Biochemist: The target is a GAF domain-containing protein from Flavobacteriales, and the binder is an 88-residue minibinder. The site is a chemical mixture: a loop with proline and other greasy residues, polar backbone groups beside them, and charges of both signs close by. A binder has to cover the greasy part without stranding the polar part. These are the starting sequences.
Target: MLQEAKHQEIQLKAIQIIDKNLSMREKQKAICTLLRSEIRHYDWVGFYMKDAEKDELVLGQFEGEPTGHKRIPFGKGICGEGAIQKRTINVSDVSAVDNYIACSIETKSELVVPIMDGDRFIGQIDVDSHTPSAFNIRDERLLEAICKRLAEYY
Starting binder: MIEVLYLPEELLSDERVLELIEEAAEEARARGYRRMVIAFLDEEGRVVDNVIFRFRDGRSGPFALARVRPRRVRSAEELREALREIFR

This is the structural model for those sequences.
């Protein structure tokens, strides 16, 4: 398929944003905007960051409909499971997942990618789609590259 | 109903499958809208590639509660039949 060239172009734009002299909040927001504008089936894009003291995720910058899940305990939902496993989790059908927390009733698939400094979990990017099976290997690689680069600035 | 067709990744190299996908893209465009995914899976069930036919305005809108209807397709012939049913 032809998506390879588009994902590579988006990755370059994202790296340019990350490398700018911006606050981490500004970097996160710009990445969310970029991904949502470039990839139509990325229906919600946001960052969840590890709380300094608790085993919880705290909502950072996002684009999409507001969510009520501003804090997510580790192990709860796909996002909380991502914080435990500390690896990419790609869920093609959220209705088949027992540990799913519905951020939106419209969500059909979800991709979560951790931001890691070595073995230290810093946070994660969370992408929801209203389309089932929306995220292929190229989506995983794109978000992993973004998260790897972001980790260098923490 | 949101249609999902799961194909083994080996079919990515099948020219008949690729032609059927191109025809489906033309049909989806001509009909204005459809929510459908053709996903190619590796042996572990990961999506290595996909094609997404979206609702015209790009939003789920009236399909917010739509059920996902997955089916496995193992050949170009099965893909052709599935597409005929979906585009009826």
């Amino acid at each position: 398929m032809l998506q390879e060239a588009k994902h590579q172009e988006i990755q370059l734009k994202a790296i340019q944003i990350i490398d700018k002299n911006l606050s981490m909040r500004e970097k996160q927001k710009a990445i969310c905007t970029l991904l949502r504008s470039e990839i139509r089936h990325y229906d919600w894009v946001g960052f969840y960051m590890k709380d300094a003291e608790k085993d919880e995720l705290v909502l950072g910058q996002f684009e999409g409909e507001p969510t009520g899940h501003k804090r997510i305990p580790f192990g709860k939902g796909i996002c909380g499971e991502g914080a435990i496993q500390k690896r990419t989790i790609n869920v093609s059908d959220v209705s088949a997942v027992d540990n799913y927390i519905a951020c939106s009733i419209e969500t059909k698939s979800e991709l979560v990618v951790p931001i890691m400094d070595g073995d230290r979990f810093i946070g994660q990017i969370d992408v929801d789609s209203h389309t089932p099976s929306a995220f292929n290997i190229r989506d995983e690689r794109l978000l992993e590259a973004i998260c790897k680069r972001l980790a260098e600035y923490y | 109903m949101i249609e999902v067709l799961y194909l083994p990744e080996e079919l990515l190299s099948d020219e008949r499958v690729l032609e059927l996908i191109e025809e489906a893209a033309e049909e989806a465009r001509a009909r204005g809208y459809r929510r459908m995914v053709i996903a190619f899976l590796d042996e572990e069930g990961r999506v290595v590639d996909n094609v997404i036919f979206r609702f015209r305005d790009g939003r789920s809108g009236p399909f917010a509660l739509a059920r996902v209807r997955p089916r496995r397709v193992r050949s170009a012939e099965e893909l052709r039949e599935a597409l005929r049913e979906i585009f009826r």

Structural biologist: One caution applies throughout: the structures and the outcomes are both computed, so they are reasonable guesses and not measurements.

Biochemist: Trial 1 has two mutations, threonine in place of Tyr6 and arginine in place of Ile52. Tyr6, on the first strand, hydrogen-bonds to the target's Ser133. Ile52, on the third, packs against the target's His41, Thr131 and Ala134. What happens?

Structural biologist: Predicted binding is greatly reduced, and the incumbent stays. The model gives no trustworthy placement, so no new contacts can be read. Arginine probably brings charge into a greasy contact, but the two mutations can't be separated.

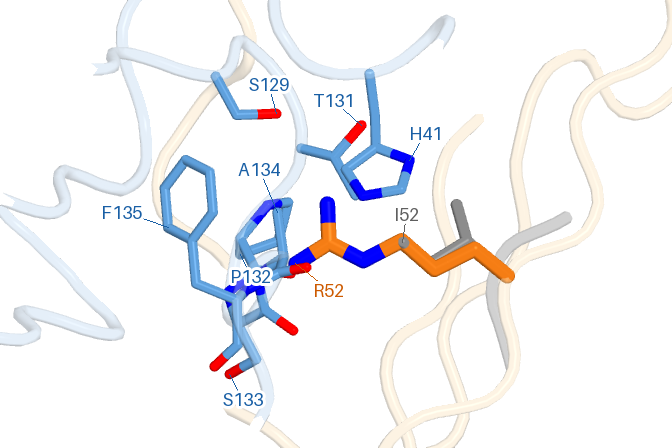
Arginine in place of Ile52, laid onto the earlier pose, with target residues including His41, Thr131 and Ala134; old side chain gray, new one orange, target residues blue. Each close-up shows one of several predicted models, with close polar atoms joined by dashes; the description keeps to bonds found in a majority of the models.

Biochemist: Trial 2 puts leucine in place of Asp49 and methionine in place of Asn50, neighbors on the third strand. Asp49 forms a salt bridge with the target's Arg138 and packs on its Met1. Asn50's side chain hydrogen-bonds to the target's Asn136 and to the backbone of its Ser133 and Ala134.

Structural biologist: The variant ranks far lower than the incumbent, again without a reliable pose. Both new side chains are greasy, so the likely problem is that neither can replace the lost polar contacts.

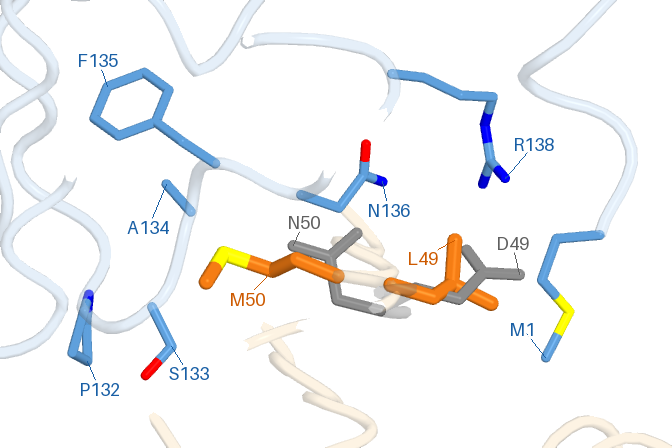
Leucine in place of Asp49 and methionine in place of Asn50, laid onto the earlier pose, with target residues including Ser133, Ala134, Asn136 and Arg138.

Biochemist: Trial 3 is a single mutation, isoleucine in place of Ala39 on the second strand. The alanine only grazes the target's Ser133. Does a larger side chain change much?

Structural biologist: It is expected to hurt badly, and the incumbent is kept. No dependable pose emerges. Since size is the main difference, there may simply be no room for the extra bulk.

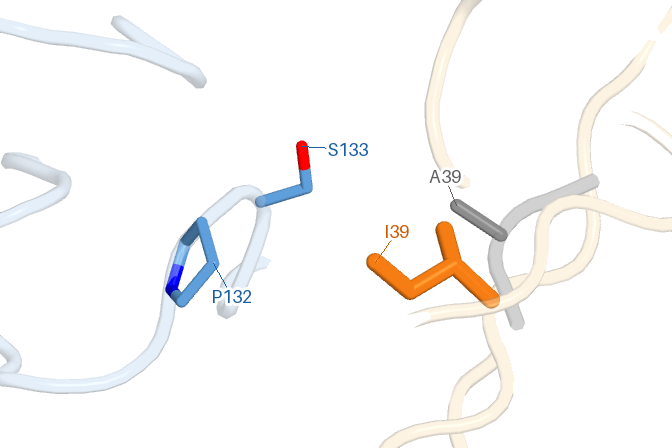
Isoleucine in place of Ala39, with target residues Pro132 and Ser133.

Biochemist: Trial 4 is aspartate in place of Ala64, in a loop where the alanine lies near the target's Glu106 and Lys108 with little real contact.

Structural biologist: Computed binding goes down sharply, so the incumbent remains. With no confident placement, the cause is uncertain. Repulsion from Glu106 is possible, though Lys108 might have been expected to attract the new charge.

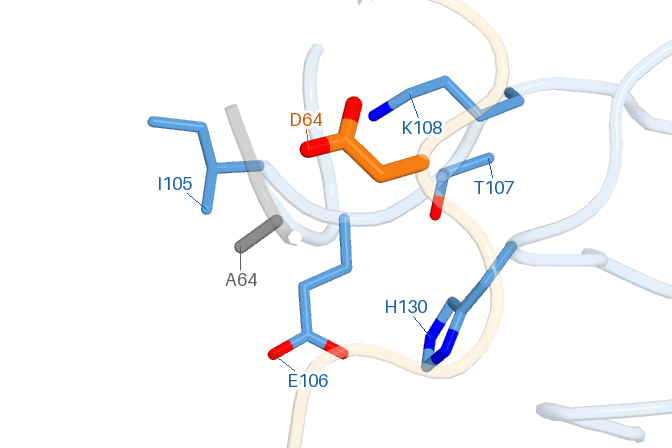
Aspartate in place of Ala64, laid onto the earlier pose, with target residues including Glu106 and Lys108.

Biochemist: Trial 5 combines tyrosine in place of Phe40, glutamine in place of Asp49 and phenylalanine in place of Arg54. Phe40, on the second strand, packs on the target's Met1. Asp49 has its salt bridge with the target's Arg138. Arg54, in a loop, sits near the target's Arg40, a like charge.

Structural biologist: This trio is predicted to bind much more weakly, and it is not carried forward. The pose can't be trusted. Neutral glutamine cannot keep the salt bridge, which may contribute, but no one mutation can be blamed.

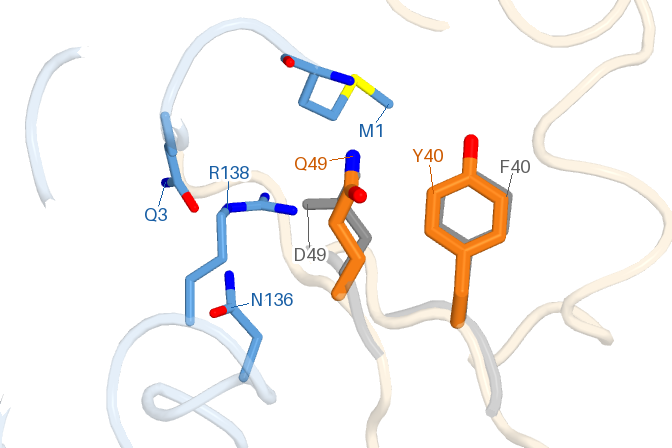
Glutamine in place of Asp49 and tyrosine in place of Phe40, laid onto the earlier pose, with target residues including Met1 and Arg138.

Biochemist: Trial 6 returns to Ile52, now with glutamine, and adds phenylalanine in place of Val68. Val68, on the fourth strand, packs on the target's Pro132.

Structural biologist: Predicted binding is reduced, though not drastically, and the incumbent holds. This time there is a pose to read. Gln52 keeps the isoleucine's packing and gains hydrogen bonds to the target's His41 and to the backbone of Ala134. Phe68 touches the target's Asp93 as well as Pro132, while the binder's Val51 loses its contact with Met1. Perhaps burying a polar amide costs more than its new bonds return, but the pair was tested together.

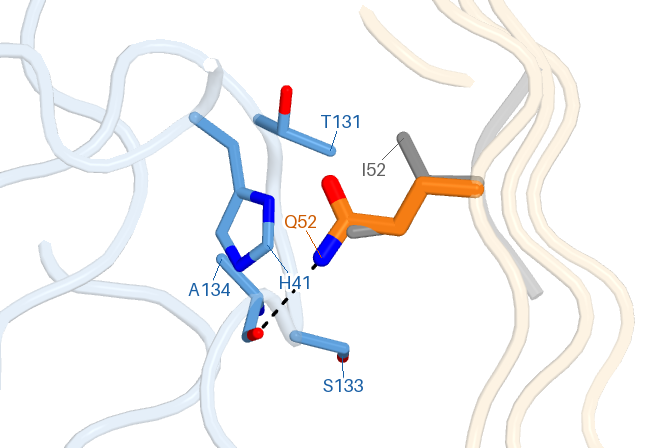
Glutamine in place of Ile52, with target residues His41, Thr131, Ser133 and Ala134.

Biochemist: Trial 7 has aspartate in place of Leu12, isoleucine in place of Val47 and alanine in place of Ser60. Leu12, on the first helix, lies near the target's Met1. Val47, in a loop, packs on the target's Phe135 and Asn136 and shares a backbone hydrogen bond with its Ile137. Ser60, in another loop, packs on the target's Glu106.

Structural biologist: The combination ranks far below the incumbent, with no reliable pose. Swapping a greasy leucine for a charge is the most drastic of the three changes, so it is a reasonable suspect, but only that.

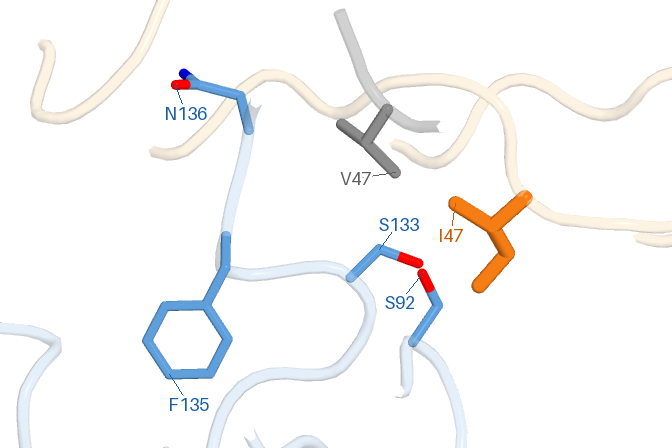
Isoleucine in place of Val47, laid onto the earlier pose, with target residues Ser92, Ser133, Phe135 and Asn136.

Biochemist: Trial 8 puts leucine in place of Asp49, serine in place of Asn50 and tyrosine in place of Ala64. The first two residues hold the polar contacts described in trial 2, and Ala64 lies near the target's Glu106 and Lys108.

Structural biologist: The mutations together are expected to hurt severely, and the incumbent stands. No placement is trustworthy. Leucine removes the charge that pairs with Arg138, a plausible part of the loss, but the shares can't be divided.

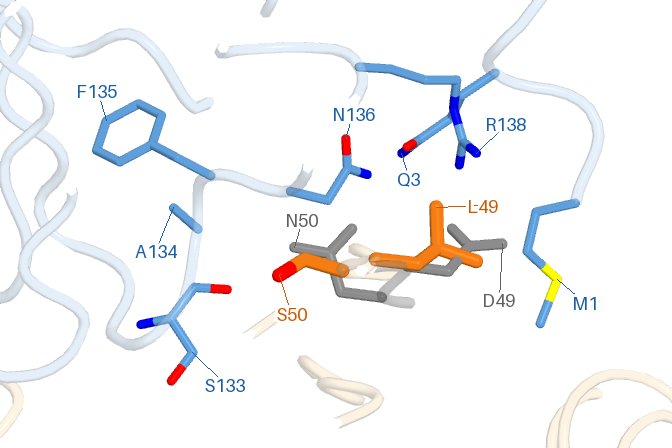
Serine in place of Asn50 and leucine in place of Asp49, laid onto the earlier pose, with target residues including Ser133, Ala134, Asn136 and Arg138.

Biochemist: Trial 9 is tryptophan in place of Ala66, a loop residue that hardly reaches the target's Lys108.

Structural biologist: Predicted binding is improved, and this design becomes the incumbent. The contacts don't say why. Trp66 hardly reaches Lys108 either, and the binder's Arg35 even loses a hydrogen bond to the backbone of the target's His130.

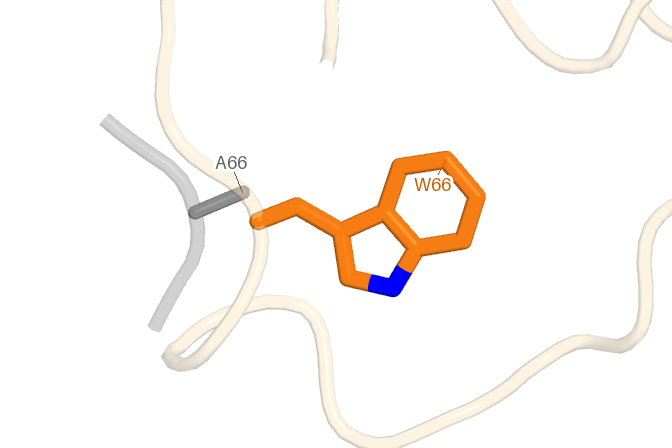
Tryptophan in place of Ala66, with no target residue close enough to be drawn.

Biochemist: Trial 10 builds on that with aspartate in place of Glu3, isoleucine in place of Val47 and glutamate in place of Phe55. Glu3, on the first strand, and Phe55, in a loop, have no steady target contact. Val47 has the contacts given in trial 7.

Structural biologist: The triple mutant ranks higher and is the new incumbent. Ile47 keeps the backbone hydrogen bond with Ile137 and packs on the target's Ser133 and Asn136. Asp3 and Glu55 still touch nothing steadily. A slightly larger greasy side chain may suit position 47, but the gain belongs to the group. It also makes Ile47 a less likely culprit in trial 7, allowing for the different background.

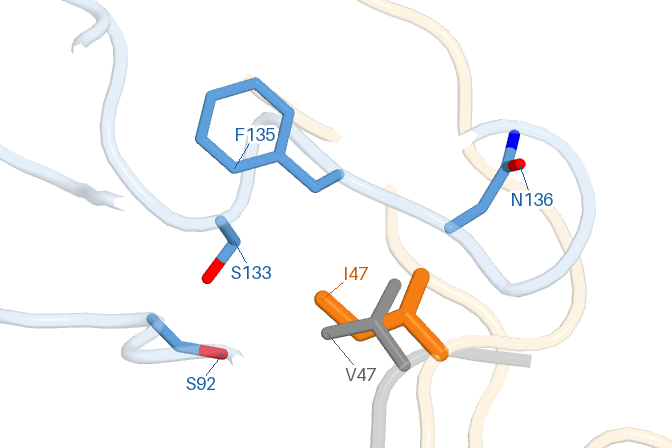
Isoleucine in place of Val47, with target residues Ser92, Ser133, Phe135 and Asn136.

Biochemist: Trial 11 pairs serine in place of Asn50 with tyrosine in place of Phe53. Asn50 still makes its hydrogen bonds to the target's Asn136 and the backbone of Ser133 and Ala134. Phe53, on the same strand, has no steady contact.

Structural biologist: Computed binding falls a long way, and the incumbent is unchanged. There is no confident pose. Serine is polar but shorter, so it may not reach all of asparagine's partners; tyrosine's share is unknown.

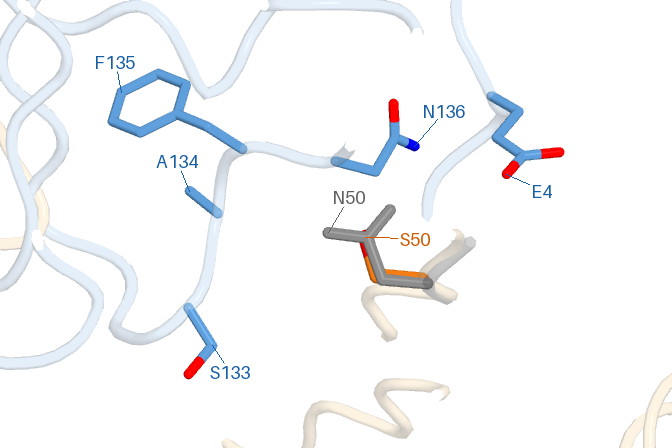
Serine in place of Asn50, laid onto the earlier pose, with target residues including Ser133, Ala134 and Asn136.

Biochemist: Trial 12 is leucine in place of Phe63, a loop residue without a steady target contact.

Structural biologist: Predicted binding is essentially unchanged, so the mutation isn't kept. Leu63 does pack on the target's Glu106 and His130, and its backbone hydrogen-bonds to Lys108. Why those added contacts bring no predicted gain isn't clear.

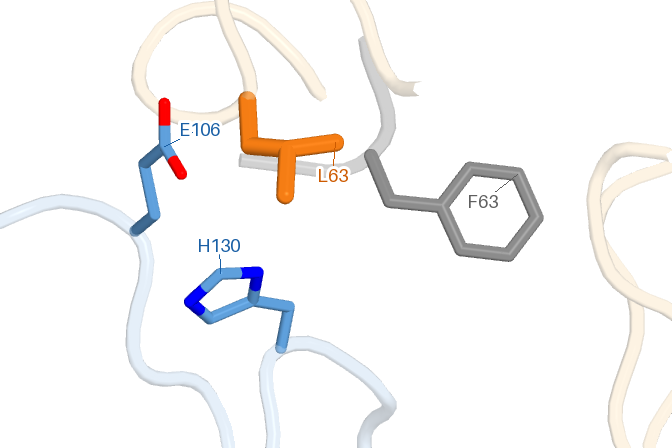
Leucine in place of Phe63, with the old binder laid onto the new pose and target residues Glu106 and His130.

Biochemist: Trial 13 has lysine in place of Asn50 and alanine in place of Arg54. In the incumbent, Arg54 packs on the target's His41, forms a salt bridge with its Asp43 and hydrogen-bonds to its Thr131.

Structural biologist: The pair is predicted to bind far more weakly and is dropped, with no pose to rely on. Alanine can't make Arg54's salt bridge, and lysine is a charged stand-in for a neutral side chain. Either could matter.

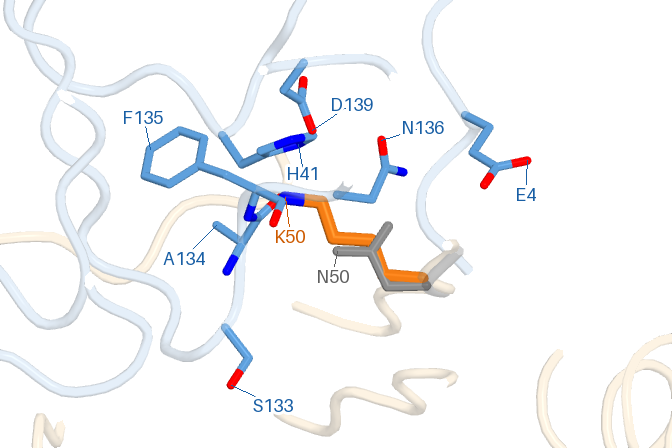
Lysine in place of Asn50, laid onto the earlier pose, with target residues including His41, Ser133, Ala134 and Asn136.

Biochemist: Trial 14 is tyrosine in place of Val37, which packs on the target's Pro132 from the second strand.

Structural biologist: It ranks lower, by a clear but not extreme margin, and the incumbent stays. Tyr37 keeps Pro132 and adds the target's Thr131. The larger side chain may fit less well despite that extra contact.

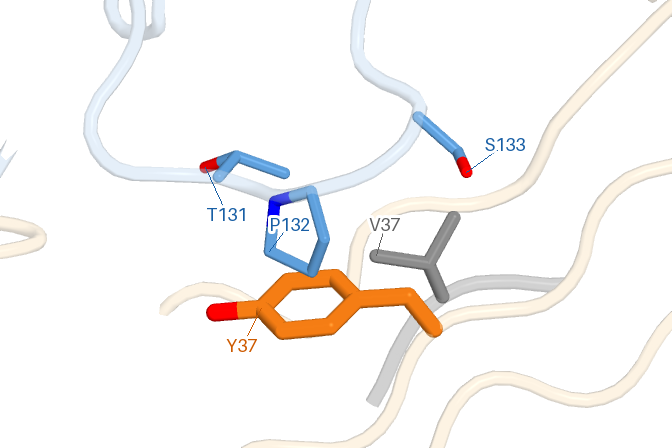
Tyrosine in place of Val37, with target residues Thr131, Pro132 and Ser133.

Biochemist: Trial 15 tests methionine in place of the same Val37, so the ring is gone but the side chain is still longer than valine.

Structural biologist: This is expected to hurt a great deal, more than tyrosine did, and it is rejected. Met37 also packs on Thr131 and Pro132. Excess size fits both results, but the contacts don't explain why methionine fares worse.

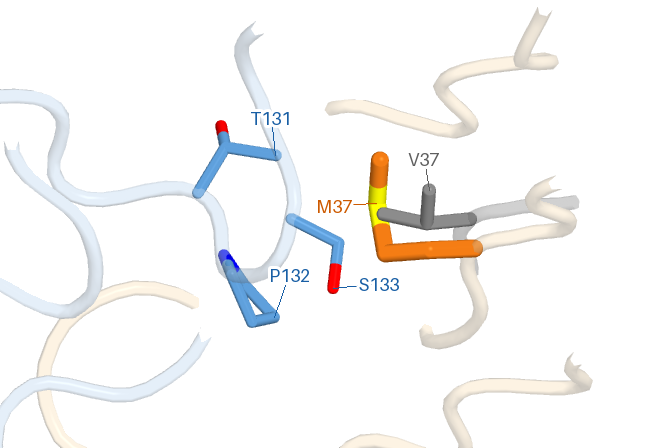
Methionine in place of Val37, with target residues Thr131, Pro132 and Ser133.

Biochemist: Trial 16 combines asparagine in place of Arg35 with phenylalanine in place of Met36. Arg35 is in a loop and Met36 begins the second strand; neither has a steady target contact in the incumbent.

Structural biologist: Predicted binding goes up, and the pair enters the new incumbent. Neither new residue touches the target steadily, so the interface offers no explanation, and the credit can't be split.

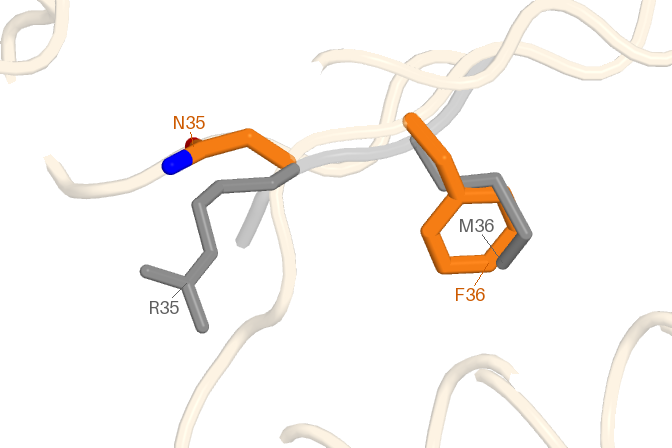
Asparagine in place of Arg35 and phenylalanine in place of Met36, with no target residue close enough to be drawn.

Biochemist: Trial 17 is alanine in place of Ser60, on its own. The serine has no steady target contact in this incumbent.

Structural biologist: The two designs rank about level, so the serine stays. Ala60 makes only slight contact with the target's Glu106. Losing a small hydroxyl that has no steady partner would plausibly matter little.

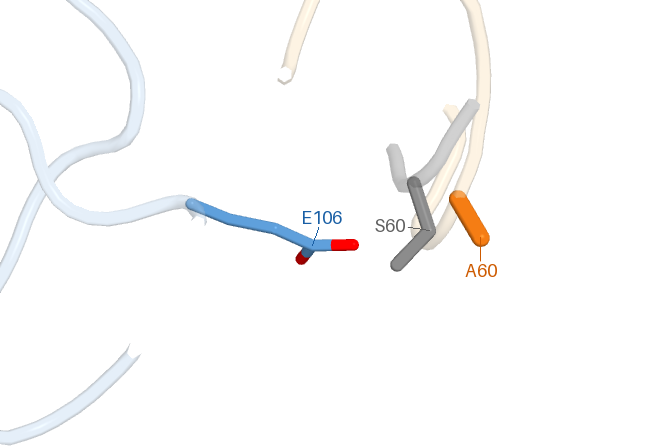
Alanine in place of Ser60, with target residue Glu106.

Biochemist: Which design is best overall, then?

Structural biologist: The one from trial 16. It carries Asp3, Asn35, Phe36, Ile47, Glu55 and Trp66, and it ranks far higher than the starting design.
Final binder: MIDVLYLPEELLSDERVLELIEEAAEEARARGYRNFVIAFLDEEGRIVDNVIFRERDGRSGPFALWRVRPRRVRSAEELREALREIFR

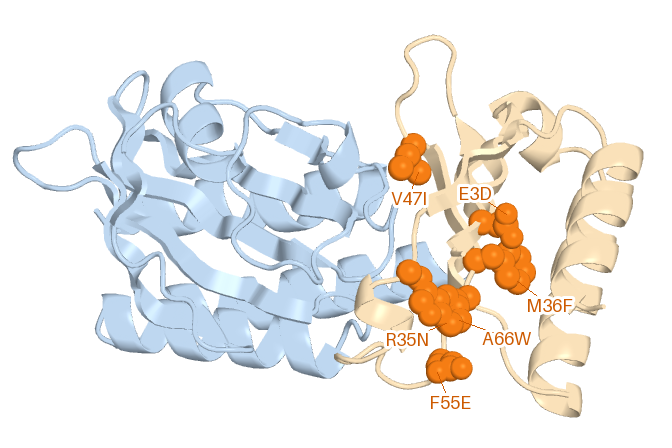
The whole final complex, target pale blue and binder pale orange, with the side chains that differ from the start as orange spheres.

Biochemist: What does this target want from a binder?

Structural biologist: The predictions favor compact greasy side chains over the target's Pro132, where Ile2, Val4, Val37 and Val68 pack. At 37, both larger replacements tested alone rank lower. Ala39 is best left small, since isoleucine alone is strongly disfavored.

Beside that patch, the predictions favor exact polar partners. Asn50 serves the target's Ser133, Ala134 and Asn136, and methionine, serine and lysine all appear only in losing designs. Asp49 pairs with Arg138, and leucine and glutamine fare no better there. Arg54 pairs with Asp43. Each of those replacements came with others, so the evidence is suggestive.

Biochemist: And the remaining positions?

Structural biologist: Ile52 looks best greasy, as arginine and glutamine both sit in lower-ranked designs, though never alone. Isoleucine is acceptable at 47. Aspartate is to be avoided at 64, while 60 and 63 tolerate the single changes tried. The predicted gains from Trp66, and from Asn35 with Phe36, come with no clear new contact, so they are worth keeping but not worth turning into a rule.